Side-chain changes in a minibinder against a SnoaL-like protein

The starting design was a 65-residue minibinder that lay with two helices against its target, a SnoaL-like domain-containing protein from Streptomyces.

Target sequence: MDDTPAHVVEAAFRHYRSQDREAALPLYADDFTFTSPQDDHIDKAAFFERCFPTADRLTEQRLLHVTPADQEVVFAHYEYELTTGERHRNVEAITVRDGLIREVQVFFGGKV

Starting binder sequence: SSIEATIEHLERQRVELERELREAEEEAANGDDSDALRARIDQLKFMLDDAEYRLKKAREAERAQ

A model of the two together, with the target as the first chain:
Amino acid sequence: MDDTPAHVVEAAFRHYRSQDREAALPLYADDFTFTSPQDDHIDKAAFFERCFPTADRLTEQRLLHVTPADQEVVFAHYEYELTTGERHRNVEAITVRDGLIREVQVFFGGKV
Amino acid sequence: SSIEATIEHLERQRVELERELREAEEEAANGDDSDALRARIDQLKFMLDDAEYRLKKAREAERAQ
């Protein structure tokens, strides 16, 4: 139960917010890939160098829905507020297999 | 890859986004008032700001090494 795909995803969001790299790293598979409008299947090392350290740009992040779509895929729908006061929203499609995050795809939803 | 390679990659991304944003803003200044162009400009601004923030963090990490 504690290692369900949804719980793994929720833990990843918590560790991102707290910038706890040591706790976050073991949640991700060694062959992990990350894709966003700016990143094309970058690997785990690149993700943790380029993307993970950006949490202090956010003054708030609200995880609205964490919804299993099938046995391995979870959709995370969330809003966030930037230090500028602007609010934005995203969806992430997250593949969790064997208790590990193996792929994340980020879709920017624009301003709220 | 190394933090130096990450910085080079992000700098290249920033330059390309700056060019795309300049071009989109020129289209608007030339009279294109479409919702599609406005949405594209907003998205380019967001992506550019994100790339600049990632650069800031990568450079901080490089200086700490």

On binder helix 1, T6 and H9 rested against target R50, while T6 and Q13 hydrogen-bonded to target E49 and the Q38 backbone, respectively. On helix 2, F46 packed against target Y80, H88 and F108, and M47 against the P37–Q38 loop. Further along, binder D50, Y53, R54 and K57 met a largely charged surface that included target D39, D56 and R57.

All structures and outcomes were computed, and none was measured by experiment. Each step made one change to the baseline, the best design up to that point.

1. R54L replaced a helix 2 arginine that formed a salt bridge with target D39 and packed against target R50. In the prediction, the change seemed to hurt binding. The variant could not be placed reliably, plausibly because leucine offered the acidic D39 no partner.

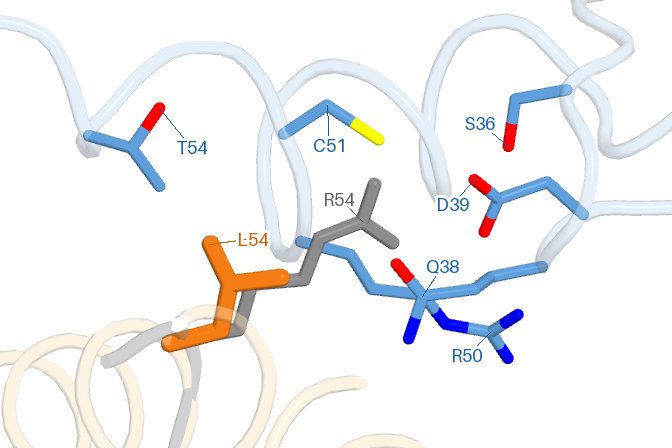
R54L, laid onto the earlier pose near target D39 and R50, with the old side chain gray, the new one orange and target residues blue. These views use one predicted model apiece and draw its polar contacts as dashes; a bond that most other predictions lack is treated as absent in the text.

2. T6S removed a methyl group from a helix 1 residue that hydrogen-bonded to target E49 and packed against target R50. This binder was expected to bind more avidly than the baseline, and replaced it. Serine hydrogen-bonded to and packed against both residues, and binder I3 gained packing and a backbone hydrogen bond with E49. The smaller side chain probably let the helix settle closer while keeping its hydroxyl.

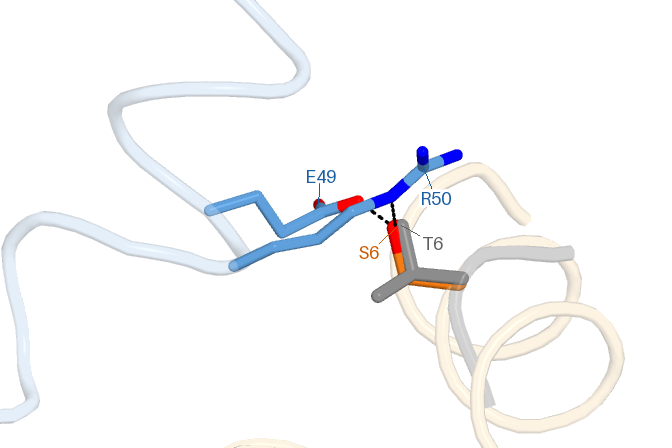
T6S beside target E49 and R50.

3. Y53L exchanged a helix 2 tyrosine that lay against target T54 and R57 and hydrogen-bonded to target D56. Against the baseline, predicted binding was far weaker. No dependable pose emerged. Leucine lacked both the flat ring and the hydroxyl, either of which could have mattered.

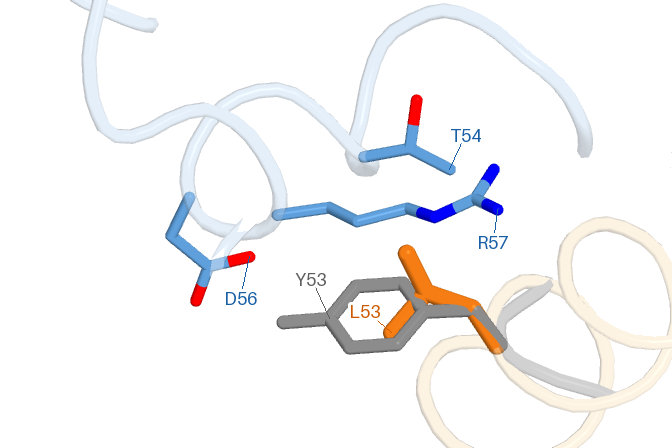
Y53L, superposed on the earlier pose, with target T54, D56 and R57.

4. R54V put a short, branched side chain in place of the arginine paired with target D39. The variant was modelled as a much weaker binder than the baseline, and its position on the target was uncertain. Valine could not form the salt bridge, and its low helix propensity may have added to the cost.

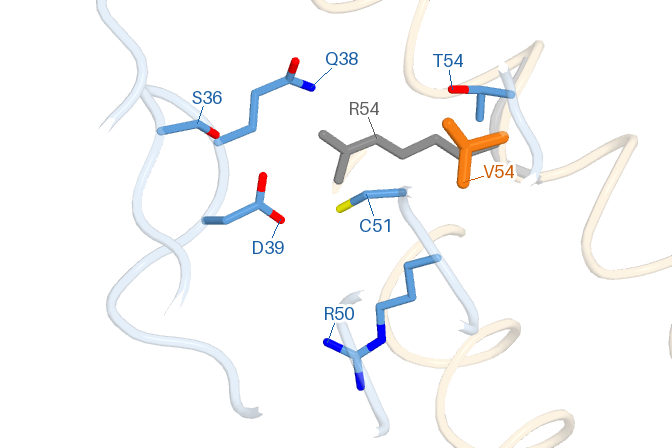
R54V, set on the earlier pose, near target D39, R50 and T54.

5. S2D altered a serine at the start of helix 1 that hydrogen-bonded to target E49. Computed binding worsened sharply, and no convincing complex formed. Aspartate presumably turned a hydrogen bond into repulsion between neighbouring carboxylates.

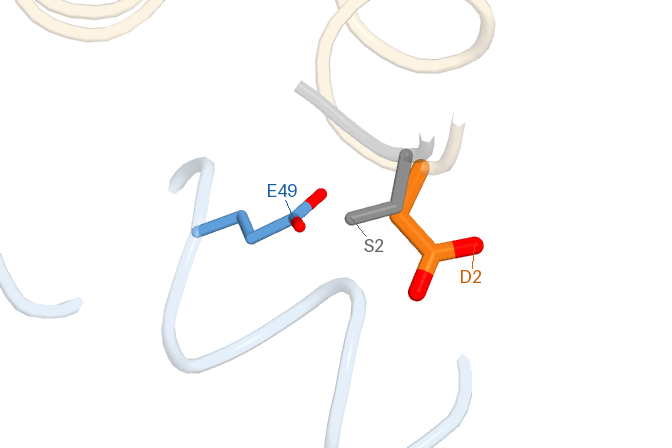
S2D next to target E49.

6. H9Y enlarged the helix 1 ring that packed against target R50. The change appeared to help predicted binding and was carried forward. Tyrosine kept that packing and added a hydrogen bond to target D39, as did binder Q13. The longer reach may have helped, although the gain could not be assigned to a particular bond.

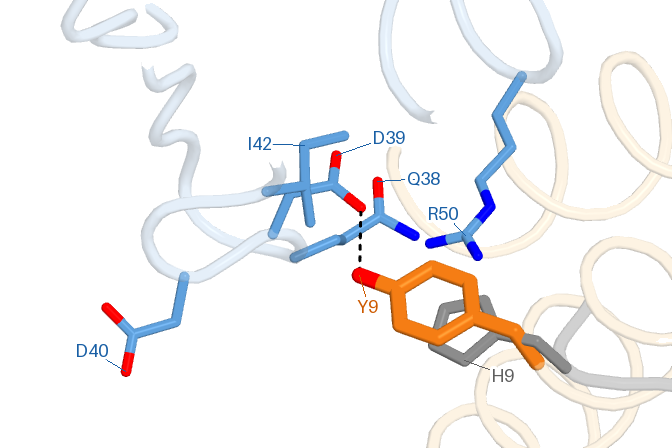
H9Y among target Q38, D39 and R50.

7. Y53F removed only the hydroxyl from the tyrosine that bonded to target D56 and packed on target T54 and R57. The resulting binder was expected to bind less avidly than the baseline. Phenylalanine packed against T54, D56 and R57 but made no hydrogen bond. Since the loss was milder than with leucine, ring and hydroxyl both seemed to contribute.

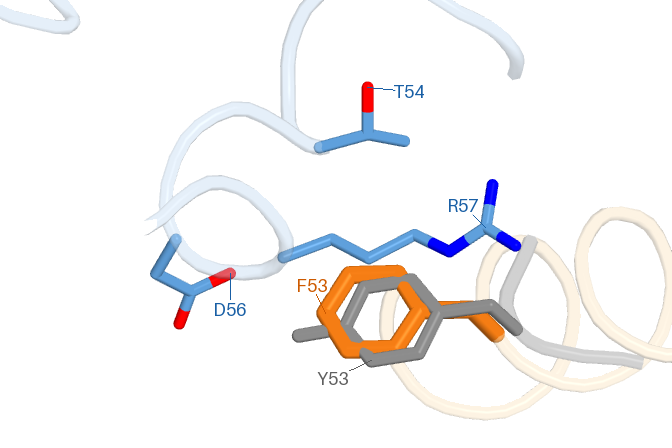
Y53F against target T54, D56 and R57.

8. A5E added an acidic side chain at a helix 1 position with no steady target contact. Variant and baseline were about equivalent in predicted binding, so alanine stayed. The glutamate only grazed target R50, apparently too peripheral to benefit from its opposite charge.

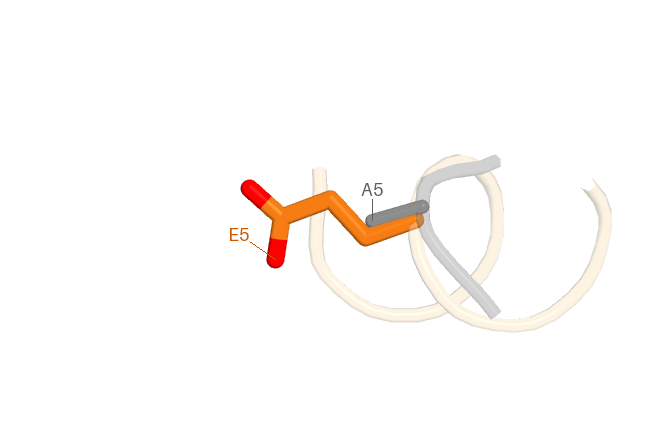
A5E, with no target residue near enough to be drawn.

9. F46L replaced the helix 2 ring that packed against target Y80, L82, H88 and F108. The variant was modelled as about as good a binder as the baseline and was not kept. Leucine retained only H88 and F108, and binder Q13 lost its bond to target D39. However, binder D42 gained a salt bridge to target K111, and binder Q43 and M47 gained packing on target F108 and P37, respectively. These shifts may have offset one another.

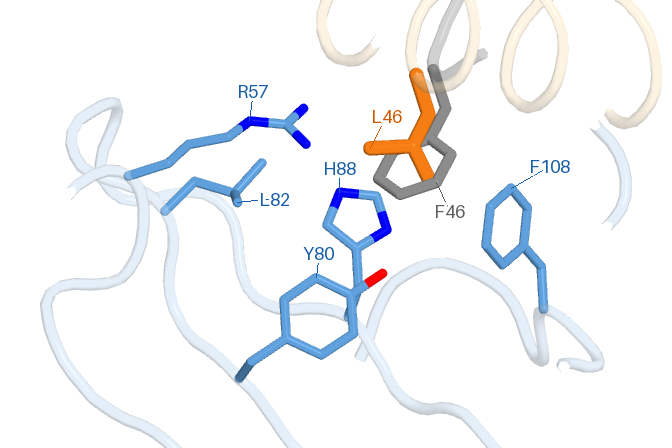
F46L facing target Y80, L82, H88 and F108.

10. K57R swapped one positive residue for another where helix 2 formed a salt bridge with target D56. Predicted binding deteriorated greatly, and the variant had no trustworthy pose. The charge was preserved, so the bulkier guanidinium group may have fitted poorly, but the contacts did not establish a cause.

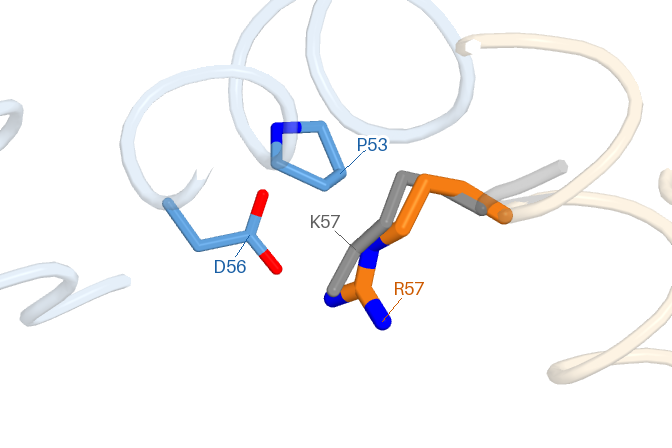
K57R near target P53 and D56.

11. Y53E introduced an acid in place of the tyrosine lying on target T54 and R57 and bonded to target D56. The calculation suggested severe harm to binding, with no reliable placement. Glutamate gave up the ring and probably brought negative charge close to D56, for which the nearby R57 apparently did not compensate.

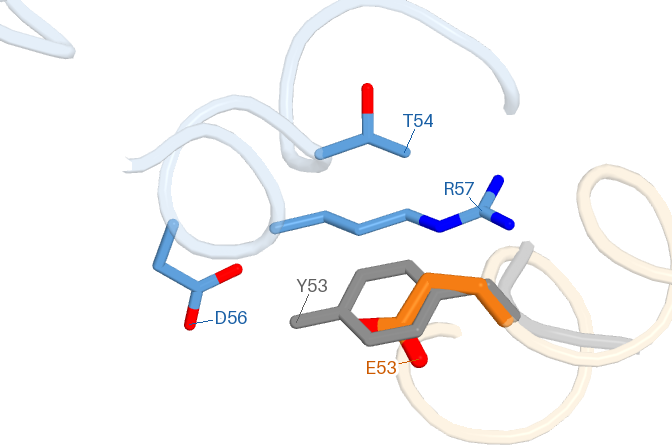
Y53E, overlaid on the earlier pose, with target T54, D56 and R57.

12. D50N neutralized the helix 2 aspartate that formed a salt bridge with target R57. This binder was predicted to bind more avidly and became the baseline. Asparagine hydrogen-bonded to both target Q38 and R57. Binder Y9 gained a bond to the Q38 backbone, while binder Q13 lost its bond to target D39. An amide, able both to donate and to accept hydrogen bonds, may have suited this site better than a charge.

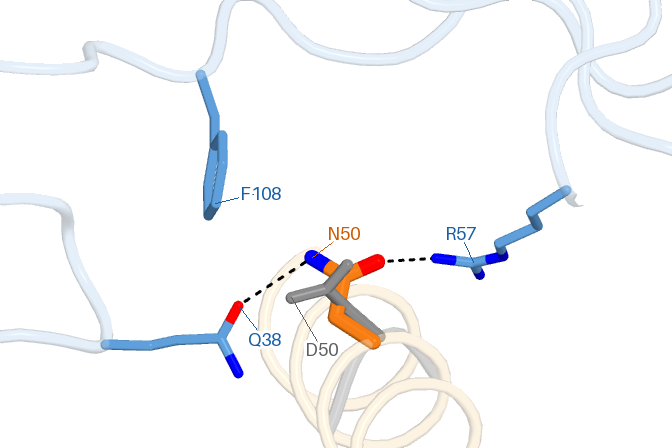
D50N with target Q38, R57 and F108.

13. N50Y placed a large aromatic residue where asparagine linked target Q38 and R57. Relative to the baseline, computed binding was much weaker. The model found no secure pose, suggesting that a space which accommodated aspartate or asparagine was too tight for tyrosine.

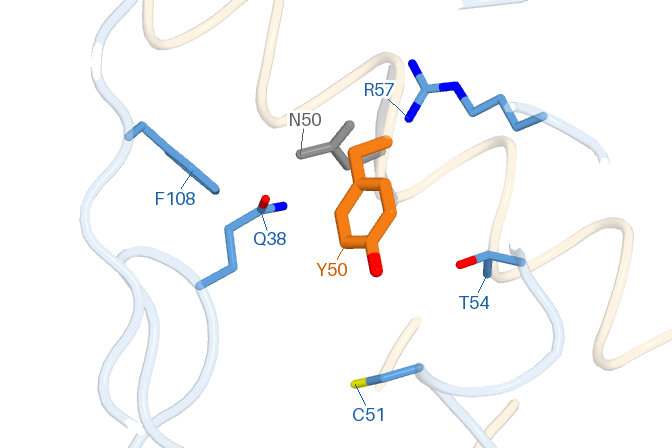
N50Y, laid onto the earlier pose, among target Q38, T54, R57 and F108.

14. R54N substituted a short, neutral amide for the arginine that paired with target D39 and packed on target R50. The variant was predicted to be by far the weaker binder. Asparagine merely brushed target R50 and T54, and the salt bridge was gone. Polarity without length or positive charge was apparently insufficient.

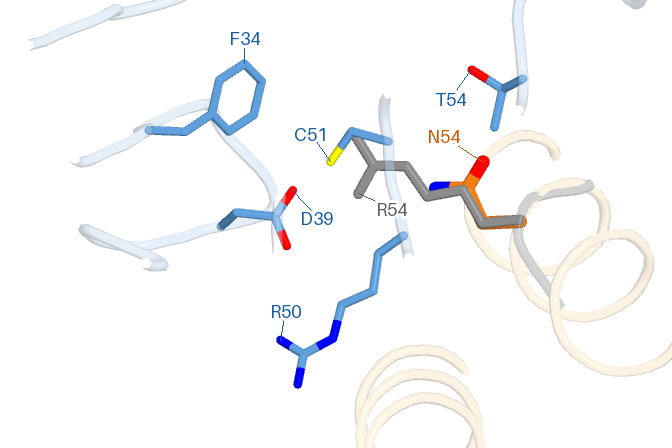
R54N near target D39, R50 and T54.

15. S6L replaced the serine that hydrogen-bonded to and packed against target E49 and R50. Modelled binding worsened greatly. Leucine kept the packing but neither hydrogen bond. Binder I3 also lost its packing on E49, and binder Y9 its bonds to target Q38 and D39. The extra bulk probably displaced helix 1, consistent with the earlier preference for serine over threonine.

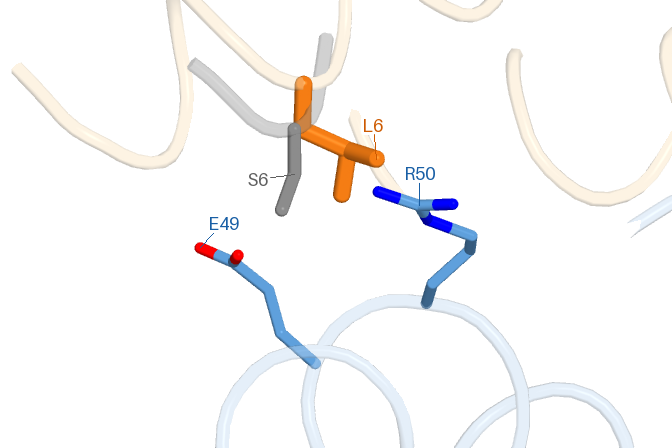
S6L beside target E49 and R50.

16. Y9N shortened the residue that packed on target R50 and hydrogen-bonded to target D39 and the Q38 backbone. The change seemed to matter little for predicted binding, and tyrosine was retained. Asparagine packed on R50 and hydrogen-bonded to it instead, while binder I3 and S6 lost packing on target E49. The new bond may have made up for some of the losses.

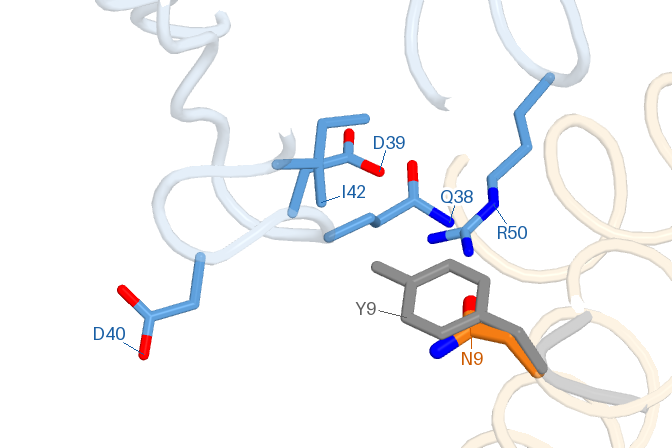
Y9N with target Q38, D39 and R50.

17. Y9I put a branched hydrophobic residue at the same position, in place of the tyrosine touching target Q38, D39 and R50. This binder was expected to bind about as avidly as the baseline, which was left unchanged. Isoleucine made only marginal contact with R50. Tyrosine's hydrogen bonds thus appeared dispensable in this background, and the contacts did not fully explain its earlier advantage over histidine.

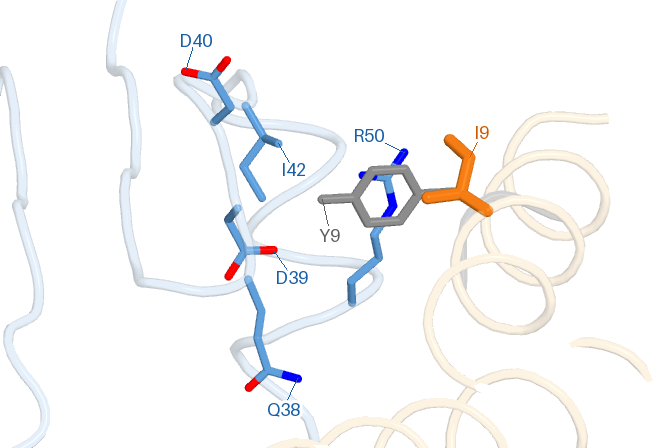
Y9I near target Q38, D39 and R50.

18. R54D reversed the charge of the residue that bridged to target D39 and rested on target R50. Predicted binding was far weaker than the baseline's, and no credible pose was obtained. Repulsion from D39 was plausible, but neutral replacements had also fared poorly, so loss of arginine's reach and charge was the likelier common cause.

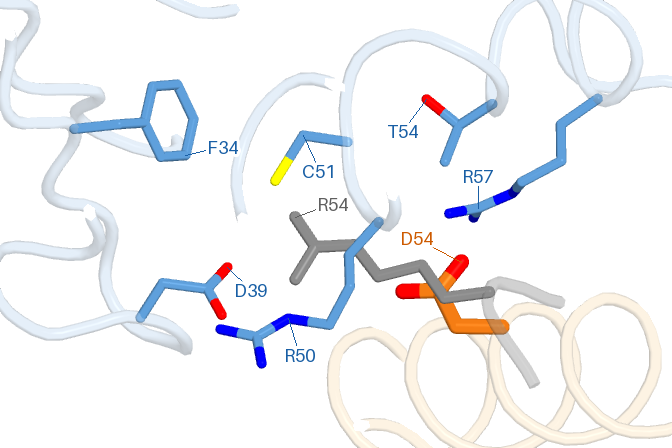
R54D among target D39, R50, T54 and R57.

19. A5Q lengthened the helix 1 alanine that had no steady contact with the target. Computed binding held roughly steady, and the change was not adopted. Glutamine made no lasting contact either, which, together with A5E, suggested that this position lay outside the working interface.

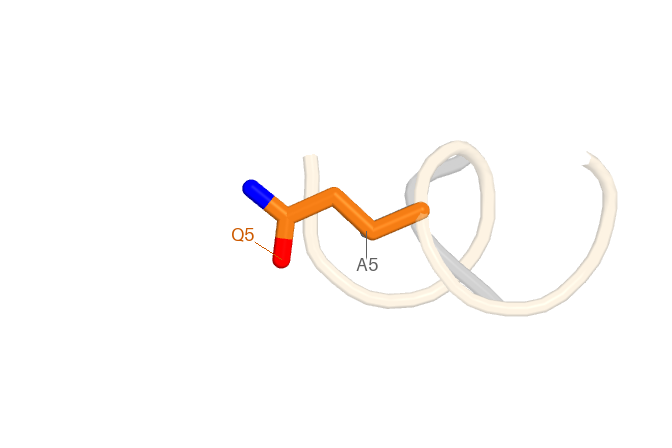
A5Q, with no target residue within drawing distance.

The best design overall carried T6S+H9Y+D50N. It was predicted to bind far better than the starting design, with a confidently modelled interface.

Final binder sequence: SSIEASIEYLERQRVELERELREAEEEAANGDDSDALRARIDQLKFMLDNAEYRLKKAREAERAQ

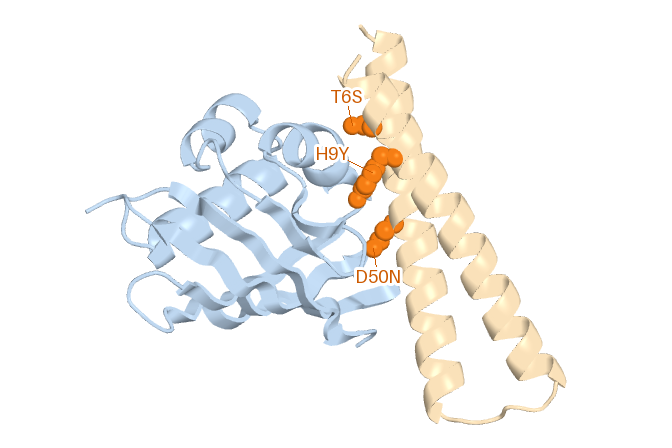
The whole final complex, with the target pale blue, the binder pale orange and the side chains that differ from the start as orange spheres.

Taken together, the predictions favored a binder that met the target's acidic residues with particular partners: arginine at binder position 54 for target D39, and lysine at 57 and tyrosine at 53 for target D56, with the tyrosine ring lying on target T54 and R57. They also favored small polar side chains at close approaches, namely serines at binder positions 2 and 6 by target E49 and asparagine at 50 between target Q38 and R57. Binder position 46 accepted either phenylalanine or leucine against target H88 and F108, and positions 5 and 9 were tolerant, although tyrosine was preferred to histidine at 9. Binder Q13 and M47 contacted the target loop around Q38 but were never varied. The predictions argued against acids at binder positions 2, 53 and 54, bulk at 6 and 50, any tested replacement of R54 or Y53, and even the conservative exchange of K57 for arginine.